Side chain by side chain: a nanobody against a PPC domain protein

The target is a PPC domain-containing protein from Actinomycetota.

Target sequence: MKVHRYQPGSIHLIRADAGDDLVGFITRYAADNGIKAAWFTYLGAVQFASLRYYDQISREYRDFTIDQRLEILSGVGNVSLLHGEPFVHTHAVLADADGHAFGGHVNTGSIVWALEIRLEEFSGDPPARLFDEPTGLSLWGDDGPEA

Starting nanobody, numbered sequentially along the chain: QVQLVESGGGPVEAGGSLRLSCAASGRTFSLDIMAWFRQAPGKEREFLSVLFLITGSTSIADSVKGRFTMSRDPAKITVYLQMNGLKPEDTAVYYCAAGEFDYGFRPDEPSSWDDWGQGTQVTVSS

Here is the predicted structure of the unmutated complex.
């Protein structure tokens, strides 16, 4: 178990533009505003979805794309540090015109039609992601400096 | 699926400068990161620098810090390695690499990178 305790910071209500890269937009916003620790939720629509699935046995990503216009029913994510860079980790549930739902880890290359974001910035030392041998993923490390 | 083409290598005298280029093409829509590595004869590939395409941030290996600078063309997916104060020890094949910035990413491990260029030779004479 790894625990990070924060005081609330600023709340940002953000709207992207049609054609923006969903992950790229949030990453750029975080970098430009010095945001290194945050939680966010969003809704809207995409013109194209680029998603991925982590295979827990092979420890490999499987990327897939949905080349159609989709509603963003629910998106959630966080900002932390990975190799000193703002890292946007976000998952979404998307729906087609018939209400069929898709979802996954949202990858760079997902193209916005409409996107409305509530981002809560945290005040304090940001979580840094470190390689976690049991999962093969870089997960939040300890709160303090490493020896 | 991503094609990388390095250029700008060649012979140079010690203390001189070279600028390497790497252009990415093909299926680039999910590309997040590009890097430079080098491989001297009989040695493993050595990480030199990484550029994060979304933020424009760079990180450079301590061994070349202050002499090498990585940058990009803001209009296209092309990255550069500016090499100043070249030494005979910098003689190597220089490789461009590309990939996605994810949980499994470890920049200094060649196996973490999905796509590689064919390399360009840099030869530094004394």
């Amino acid at each position: 178990m790894k625990v990070h305790r924060y005081q609330p910071g600023s709340i940002h209500l953000i709207r992207a533009d049609a054609g923006d890269d969903l992950v790229g937009f949030i990453t750029r916003y975080a970098a430009d505003n010095g945001i290194k620790a945050a939680w966010f939720t969003y809704l809207g629509a995409v013109q194209f979805a680029s998603l991925r699935y982590y295979d827990q046995i092979s420890r490999e990503y499987r990327d897939f794309t949905i080349d159609q216009r989709l509603e963003i029913l629910s998106g959630v994510g966080n900002v932390s540090l990975l190799h000193g860079e703002p890292f946007v980790h976000t998952h979404a549930v998307l729906a087609d015109a018939d209400g069929h739902a898709f979802g996954g880890h949202v990858n760079t290359g997902s193209i916005v039609w409409a996107l409305e974001i509530r981002l809560e910035e945290f005040s304090g030392d940001p979580p840094a992601r470190l390689f976690d041998e049991p999962t093969g993923l870089s997960l939040w490390g300890d709160d303090g400096p490493e020896a | 699926q991503v094609q990388l083409v390095e250029s700008g290598g060649g012979p140079v005298e010690a203390g001189g400068s070279l600028r390497l280029s790497c252009a990415a093409s093909g299926r680039t829509f999910s590309l997040d990161i590009m890097a430079w590595f080098r491989q001297a004869p009989g040695k493993e590939r050595e990480f030199l620098s990484v550029l994060f395409l979304i933020t424009g941030s760079t990180s450079i290996a301590d061994s070349v810090k202050g002499r090498f600078t990585m940058s990009r063309d803001p209009a296209k997916i092309t990255v550069y390695l500016q090499m100043n104060g070249l030494k005979p020890e910098d003689t190597a094949v220089y490789y461009c690499a590309a990939g996605e910035f994810d949980y499994g990413f470890r920049p200094d491990e060649p196996s973490s990178w999905d796509d590689w260029g064919q390399g360009t030779q840099v030869t530094v004479s004394s």

All structures and changes in binding described here come from computation, not from experiment.

What happens with Phe101→Val and Tyr103→His in the nanobody's CDR3 loop? Result: the modelled interface deteriorates. Phe101 had packed against the target's Leu82, Glu85 and Phe87. Tyr103 lay against target Phe87, His89, His105 and Leu137, with its backbone hydrogen-bonded to Ser138. The variant has no reliable pose, so lost packing from the smaller side chains is only a guess.

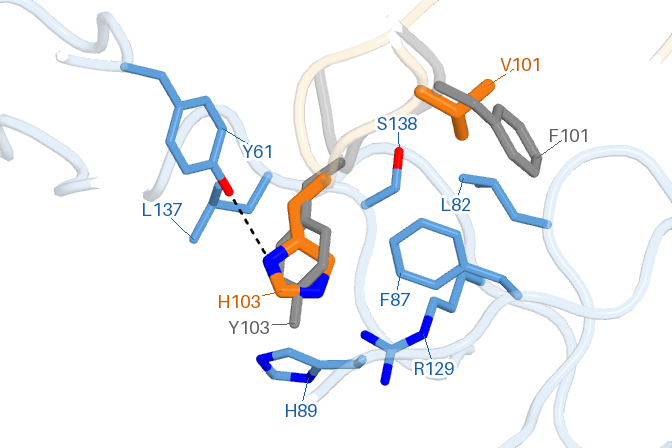
Phe101→Val and Tyr103→His near target Leu82, Phe87 and His89, with old side chains gray, new ones orange and target residues blue. Dashes in these pictures mark polar contacts in a single prediction; the text follows the consensus of the predictions, so the two can differ.

How about Ile54→Pro in CDR2 with Tyr103→Trp? Result: the pair is predicted to be severely damaging. Ile54 had touched target Thr27 and made a backbone hydrogen bond to Arg28. Proline constrains a backbone and tryptophan needs more room than tyrosine, but without a dependable pose neither can be blamed.

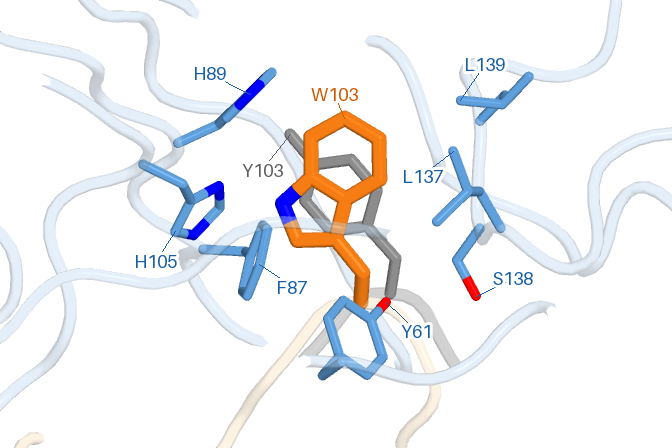
Tyr103→Trp near target Phe87, His89 and Leu137.

What do Ile54→Trp and Phe101→Ile do? Result: the modelled interface deteriorates sharply, again with no trustworthy pose. Tryptophan may crowd the target helix carrying Thr27 and Arg28, and isoleucine lacks the flat ring that met target Phe87. The starting design remains the baseline.

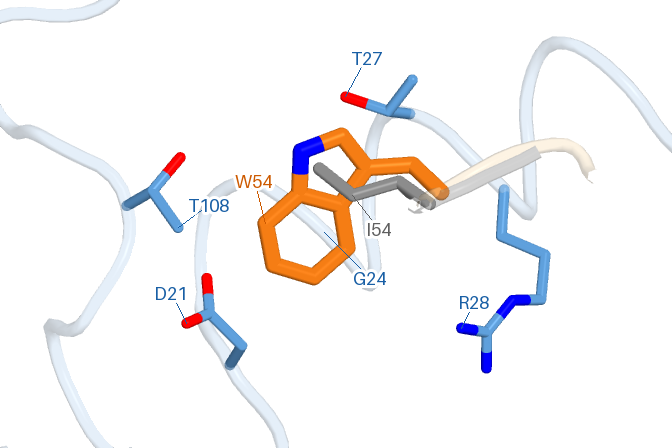
Ile54→Trp near target Gly24, Thr27 and Arg28.

And Ser30→Asn in CDR1 with Tyr103→Glu? Result: this is predicted to be advantageous, and it becomes the baseline. Glu103 gives up target His105 but keeps the other packing and the backbone bonds to Ser138, while adding hydrogen bonds to target Tyr61 and His89. That suggests the site welcomes a hydrogen-bond acceptor. Asn30, like serine before it, only grazes the target, although neighboring Phe29 gains contact with target Phe48.

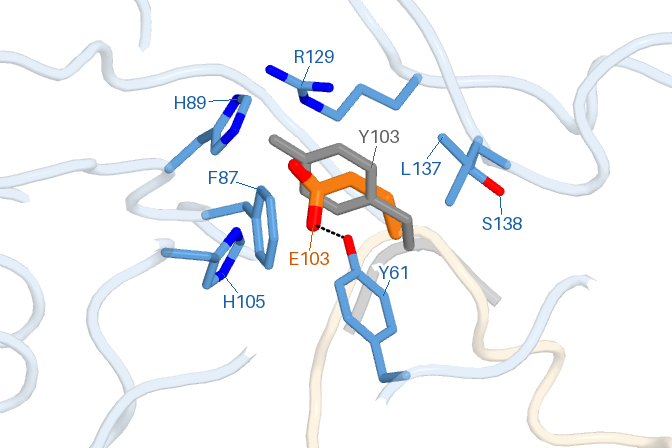
Tyr103→Glu among target Tyr61, His89 and Ser138.

What follows from Glu100→Gln and Gly104→Val in CDR3? Result: the modelled interface improves, and both swaps join the baseline. Glu100 had a salt bridge to target Arg52 but sat near the like-charged Asp63. Neutral Gln100 trades that arrangement for hydrogen bonds to target Asp63 and Asn107. Val104 packs against target Tyr54 and Tyr61, where glycine offered almost nothing. Relieved repulsion and added packing could both contribute.

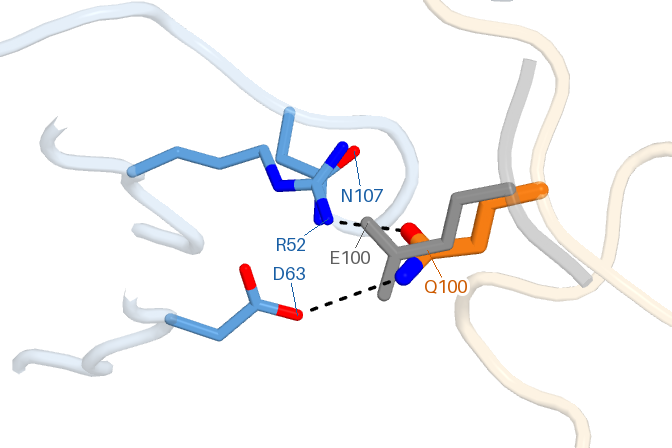
Glu100→Gln beside target Arg52, Asp63 and Asn107.

What about Val104→Leu with Arg106→Leu, also in CDR3? Result: the pair is predicted to be tolerated, with no real gain, and the baseline stays. Leu104 rests on the same target tyrosines as valine. Leu106 loses arginine's contact with target Phe131, which hints that this contact is dispensable.

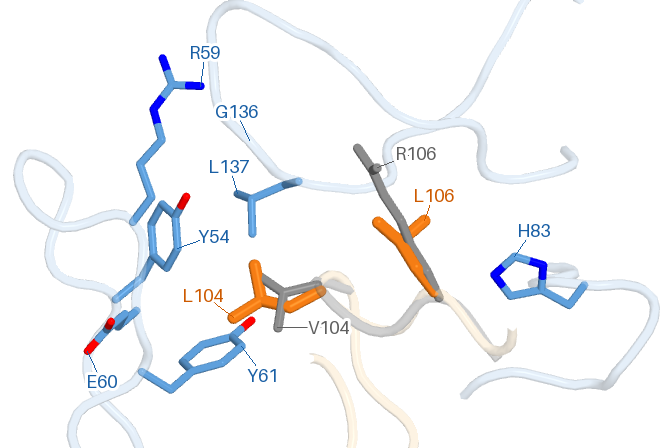
Val104→Leu and Arg106→Leu with target Tyr54, Tyr61 and His83.

How do Phe101→Arg and Glu103→Ile fare? Result: they are predicted to be harmful. Arg101 hydrogen-bonds to the backbone of target Leu82 and Pro86, but retains packing only on Phe87. Ile103 packs well and keeps the backbone bonds to target Ser138, yet cannot hydrogen-bond to Tyr61. The nanobody's Asp32 also lets go of target Thr108. Each position may have received the chemistry that better suits the other.

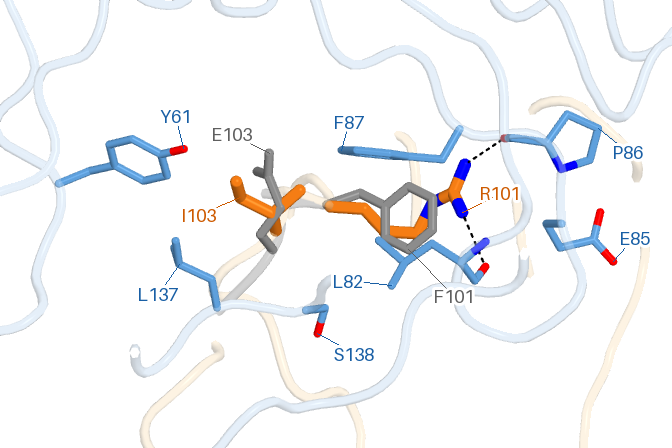
Phe101→Arg and Glu103→Ile around target Tyr61, Leu82 and Phe87.

What changes with Gln100→Arg and Arg106→Ile? Result: the modelled interface holds about level, and neither swap is kept. Arg100 replaces glutamine's hydrogen bonds with a salt bridge to target Asp63, but now faces the like-charged Arg52. This mirrors glutamate's problem: either charge meets both a partner and an opponent. Ile106 leaves target Phe131 and merely brushes His83.

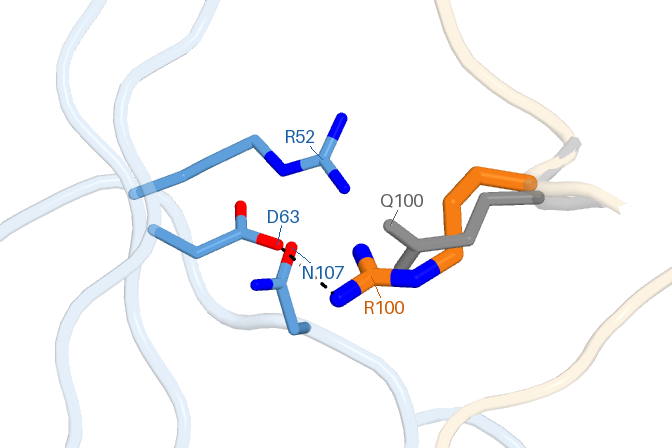
Gln100→Arg with target Arg52, Asp63 and Asn107.

What is the effect of Ser57→Asn in CDR2 and Val104→Pro? Result: the modelled interface deteriorates. Asn57 preserves serine's hydrogen bond to target Glu85. Pro104, however, leaves target Tyr54 and Tyr61 for Phe131, and the adjacent Glu103 loses its backbone bonds to target Ser138. Proline probably bends this stretch of the loop out of register.

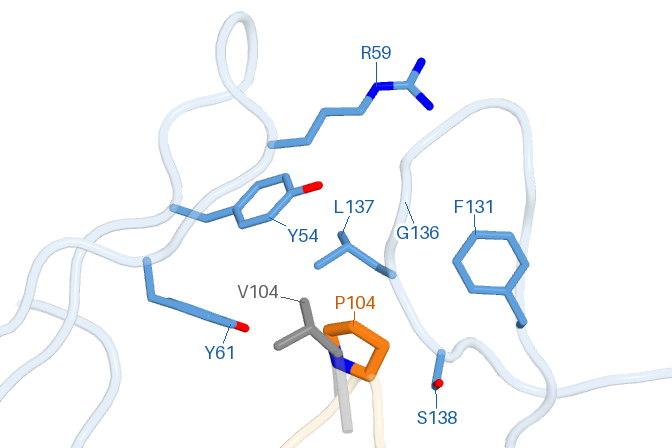
Val104→Pro with target Tyr54, Tyr61, Phe131 and Ser138.

How does the target take Asp32→Leu in CDR1 and Phe101→Trp? Result: the combination is predicted to be damaging. Leu32 still touches target Thr108 but has no way to make aspartate's hydrogen bond. Trp101 keeps phenylalanine's partners and adds target His83 and Pro86, while the nanobody's Phe105 loses its backbone bond to His83. The larger ring may gain its contacts by displacing neighbors.

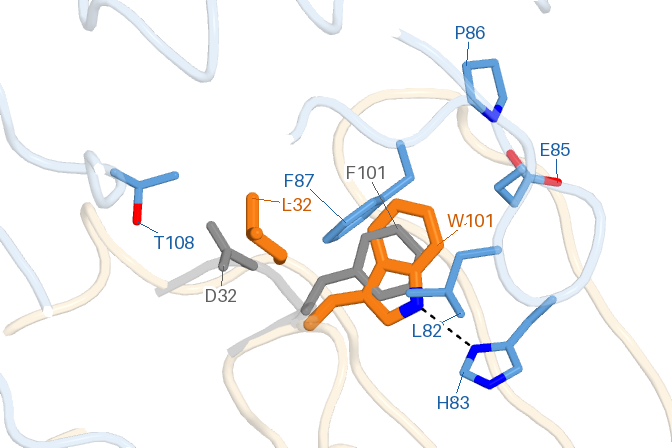
Asp32→Leu and Phe101→Trp with target Leu82, Phe87 and Thr108.

What about Phe101→His with Pro107→Asn in CDR3? Result: the modelled interface gets worse. His101 hydrogen-bonds to target His83 and the Leu82 backbone, but no longer packs on Glu85 or Phe87. Asn107 in the nanobody scarcely reaches target His83, where proline had rested. Hydrogen bonds from Asp32, Gln100 and Phe105 to the target disappear too, so the new polar contacts seem poor compensation.

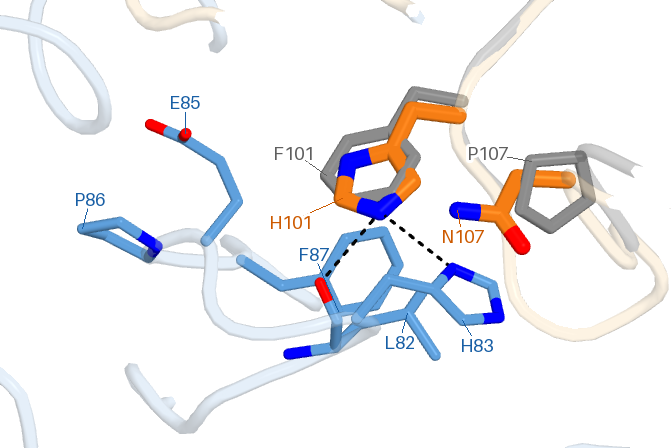
Phe101→His and Pro107→Asn near target Leu82, His83 and Phe87.

And Phe101→Asn with Arg106→Tyr? Result: these swaps are predicted to be harmful. Tyr106 keeps the contact with target Phe131 and adds a hydrogen bond to Ser138. Small, polar Asn101 only skims the patch phenylalanine covered, which is the likelier cost. The nanobody's Asp32 and Gln100 also lose their bonds to target Thr108 and Asp63, respectively.

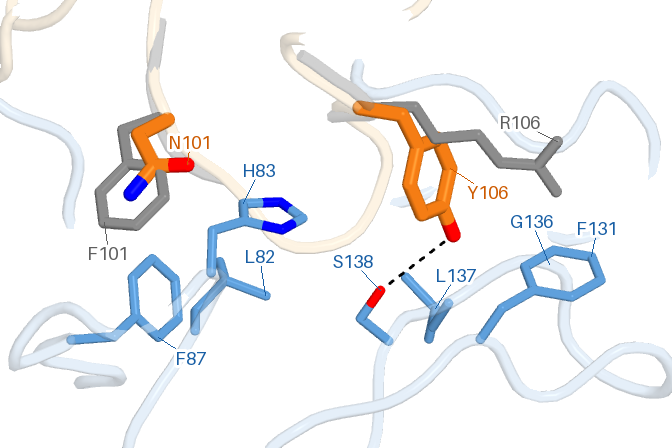
Phe101→Asn and Arg106→Tyr with target Leu82, Phe87, Phe131 and Ser138.

What do Val104→Gln and Phe105→Val do in CDR3? Result: they are predicted to be harmless but no advance, so the baseline stands. Gln104 still packs on target Tyr54 and Tyr61, and adds hydrogen bonds to the backbone of Arg59 and Gly136. Val105 keeps the backbone bond to target His83 but loses the ring's packing there. Gain and loss may cancel.

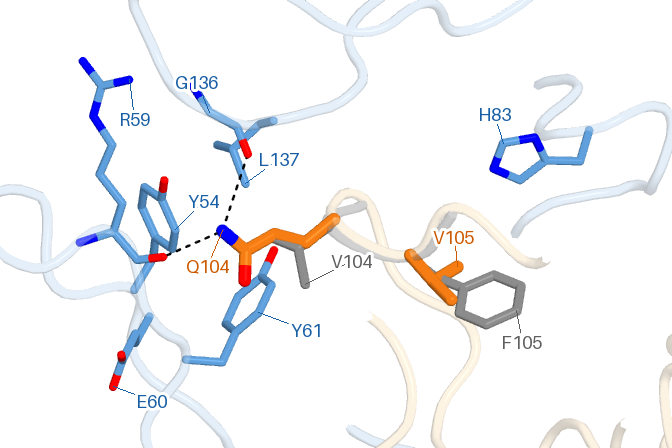
Val104→Gln and Phe105→Val with target Tyr54, Arg59, Tyr61 and His83.

How do Asp32→Tyr and Ile54→Met compare with the baseline? Result: the modelled interface deteriorates. Tyr32 makes no lasting contact, forfeiting the hydrogen bond to target Thr108, and the nanobody's Asn30 slips off that residue as well. Met54 holds on to target Gly24 and Arg28 but misses Thr27. Both sites may prefer their shorter side chains.

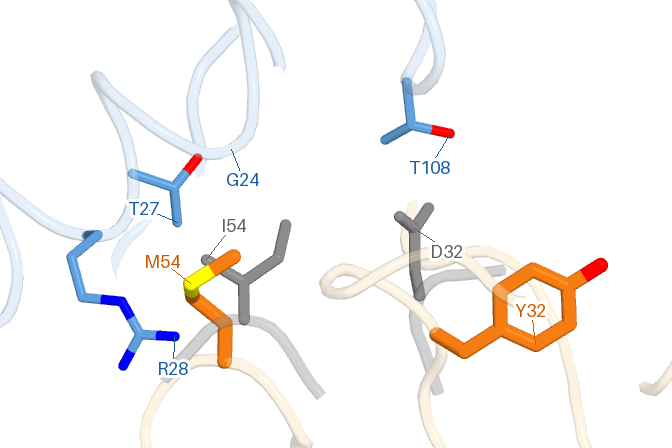
Asp32→Tyr and Ile54→Met with target Thr27, Arg28 and Thr108.

What comes of Arg106→Pro and Trp113→Tyr, both in CDR3? Result: the pair is predicted to be helpful and becomes the baseline. Pro106 packs on target His83 in place of arginine's contact with Phe131, though Phe105 loses its backbone bond to His83. Proline may steady the loop here. Position 113 makes no steady target contact before or after, so the contacts cannot explain any part it plays.

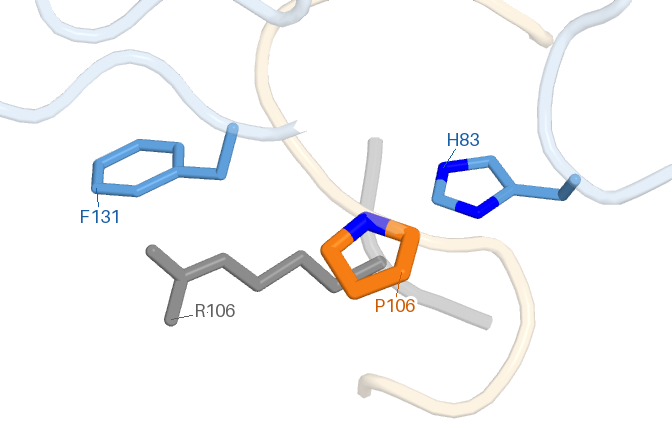
Arg106→Pro with target His83 and Phe131.

How do Val104→Gln and Phe105→Val behave on this baseline? Result: this time they are predicted to be damaging. Gln104 packs on target Tyr54 and bonds to the Arg59 backbone, but misses Tyr61 and Gly136. Position 105 hardly touches target His83 with either side chain. With proline at 106, the loop may present glutamine differently, a reminder that a swap's effect depends on its neighbors.

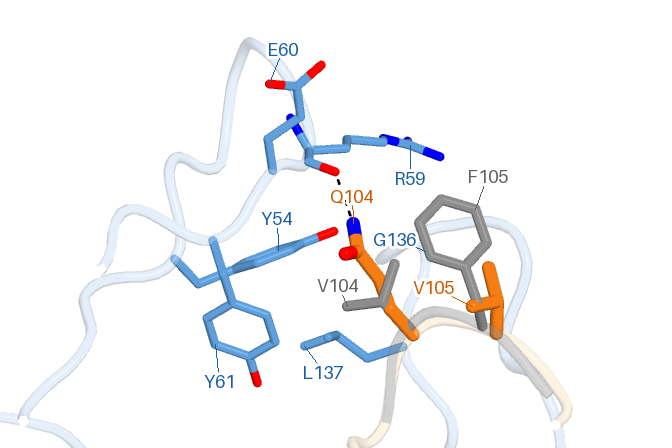
Val104→Gln and Phe105→Val with target Tyr54, Arg59 and Tyr61.

What happens with Ser57→Asp and Phe101→Tyr? Result: the modelled interface deteriorates badly. Tyr101 retains phenylalanine's packing and adds hydrogen bonds to the backbone of target Leu82 and Glu85. Asp57 replaces serine's hydrogen bond to target Glu85 with a close approach of negative charges. Repulsion is the natural suspect, though tyrosine cannot be cleared.

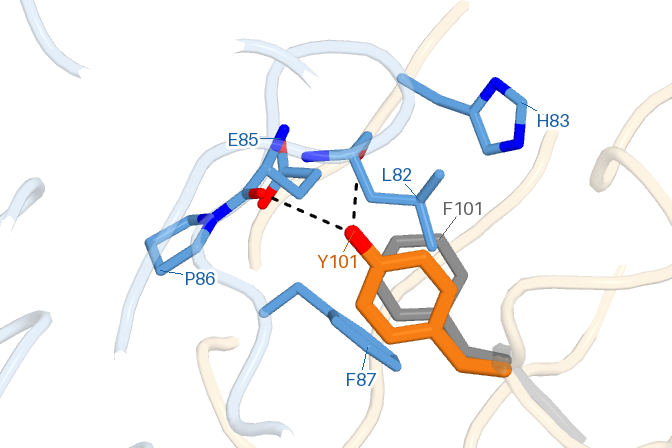
Phe101→Tyr with target Leu82, Glu85 and Phe87.

The best design overall carries Ser30→Asn, Glu100→Gln, Tyr103→Glu, Gly104→Val, Arg106→Pro and Trp113→Tyr. Its interface is confidently modelled and is predicted to be far better than the starting one.

Final sequence: QVQLVESGGGPVEAGGSLRLSCAASGRTFNLDIMAWFRQAPGKEREFLSVLFLITGSTSIADSVKGRFTMSRDPAKITVYLQMNGLKPEDTAVYYCAAGQFDEVFPPDEPSSYDDWGQGTQVTVSS

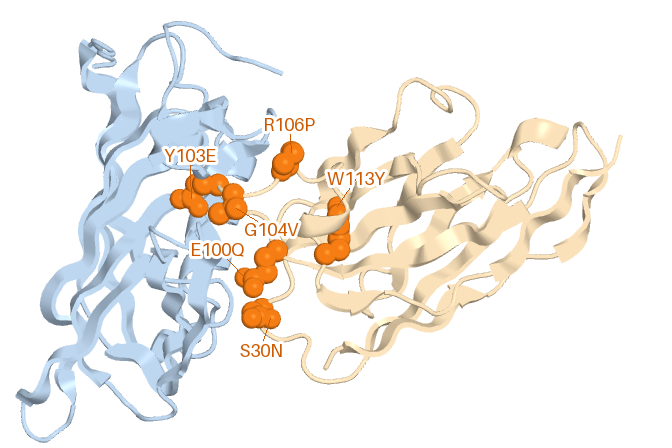
The final complex, with the target pale blue, the nanobody pale orange and side chains that differ from the start as orange spheres.

So what does this target want? Swaps always came in pairs, so single-position preferences are inferences. The predictions favor an interface carried largely by CDR3. They favor neutral, polar Gln100 near the target's oppositely charged Arg52 and Asp63, and Phe101 against target Leu82, Glu85 and Phe87. Every variant replacing that phenylalanine fared worse. Asp102, never varied, supplies a salt bridge to target Arg52. Position 103 suits glutamate, which hydrogen-bonds to target Tyr61 while its backbone pairs with Ser138. Position 104 suits a modest hydrophobic side chain against target Tyr54 and Tyr61, and prolines at 106 and 107 rest on target His83.

Outside CDR3, the predictions favor Asp32 bonded to target Thr108, Ile54 against the target helix, and a small, neutral hydrogen-bonding residue at 57 facing target Glu85. They argue against negative charge at 57, bulky or greasy replacements at 32, proline at 104, and giving up the packing at 101 for extra hydrogen bonds.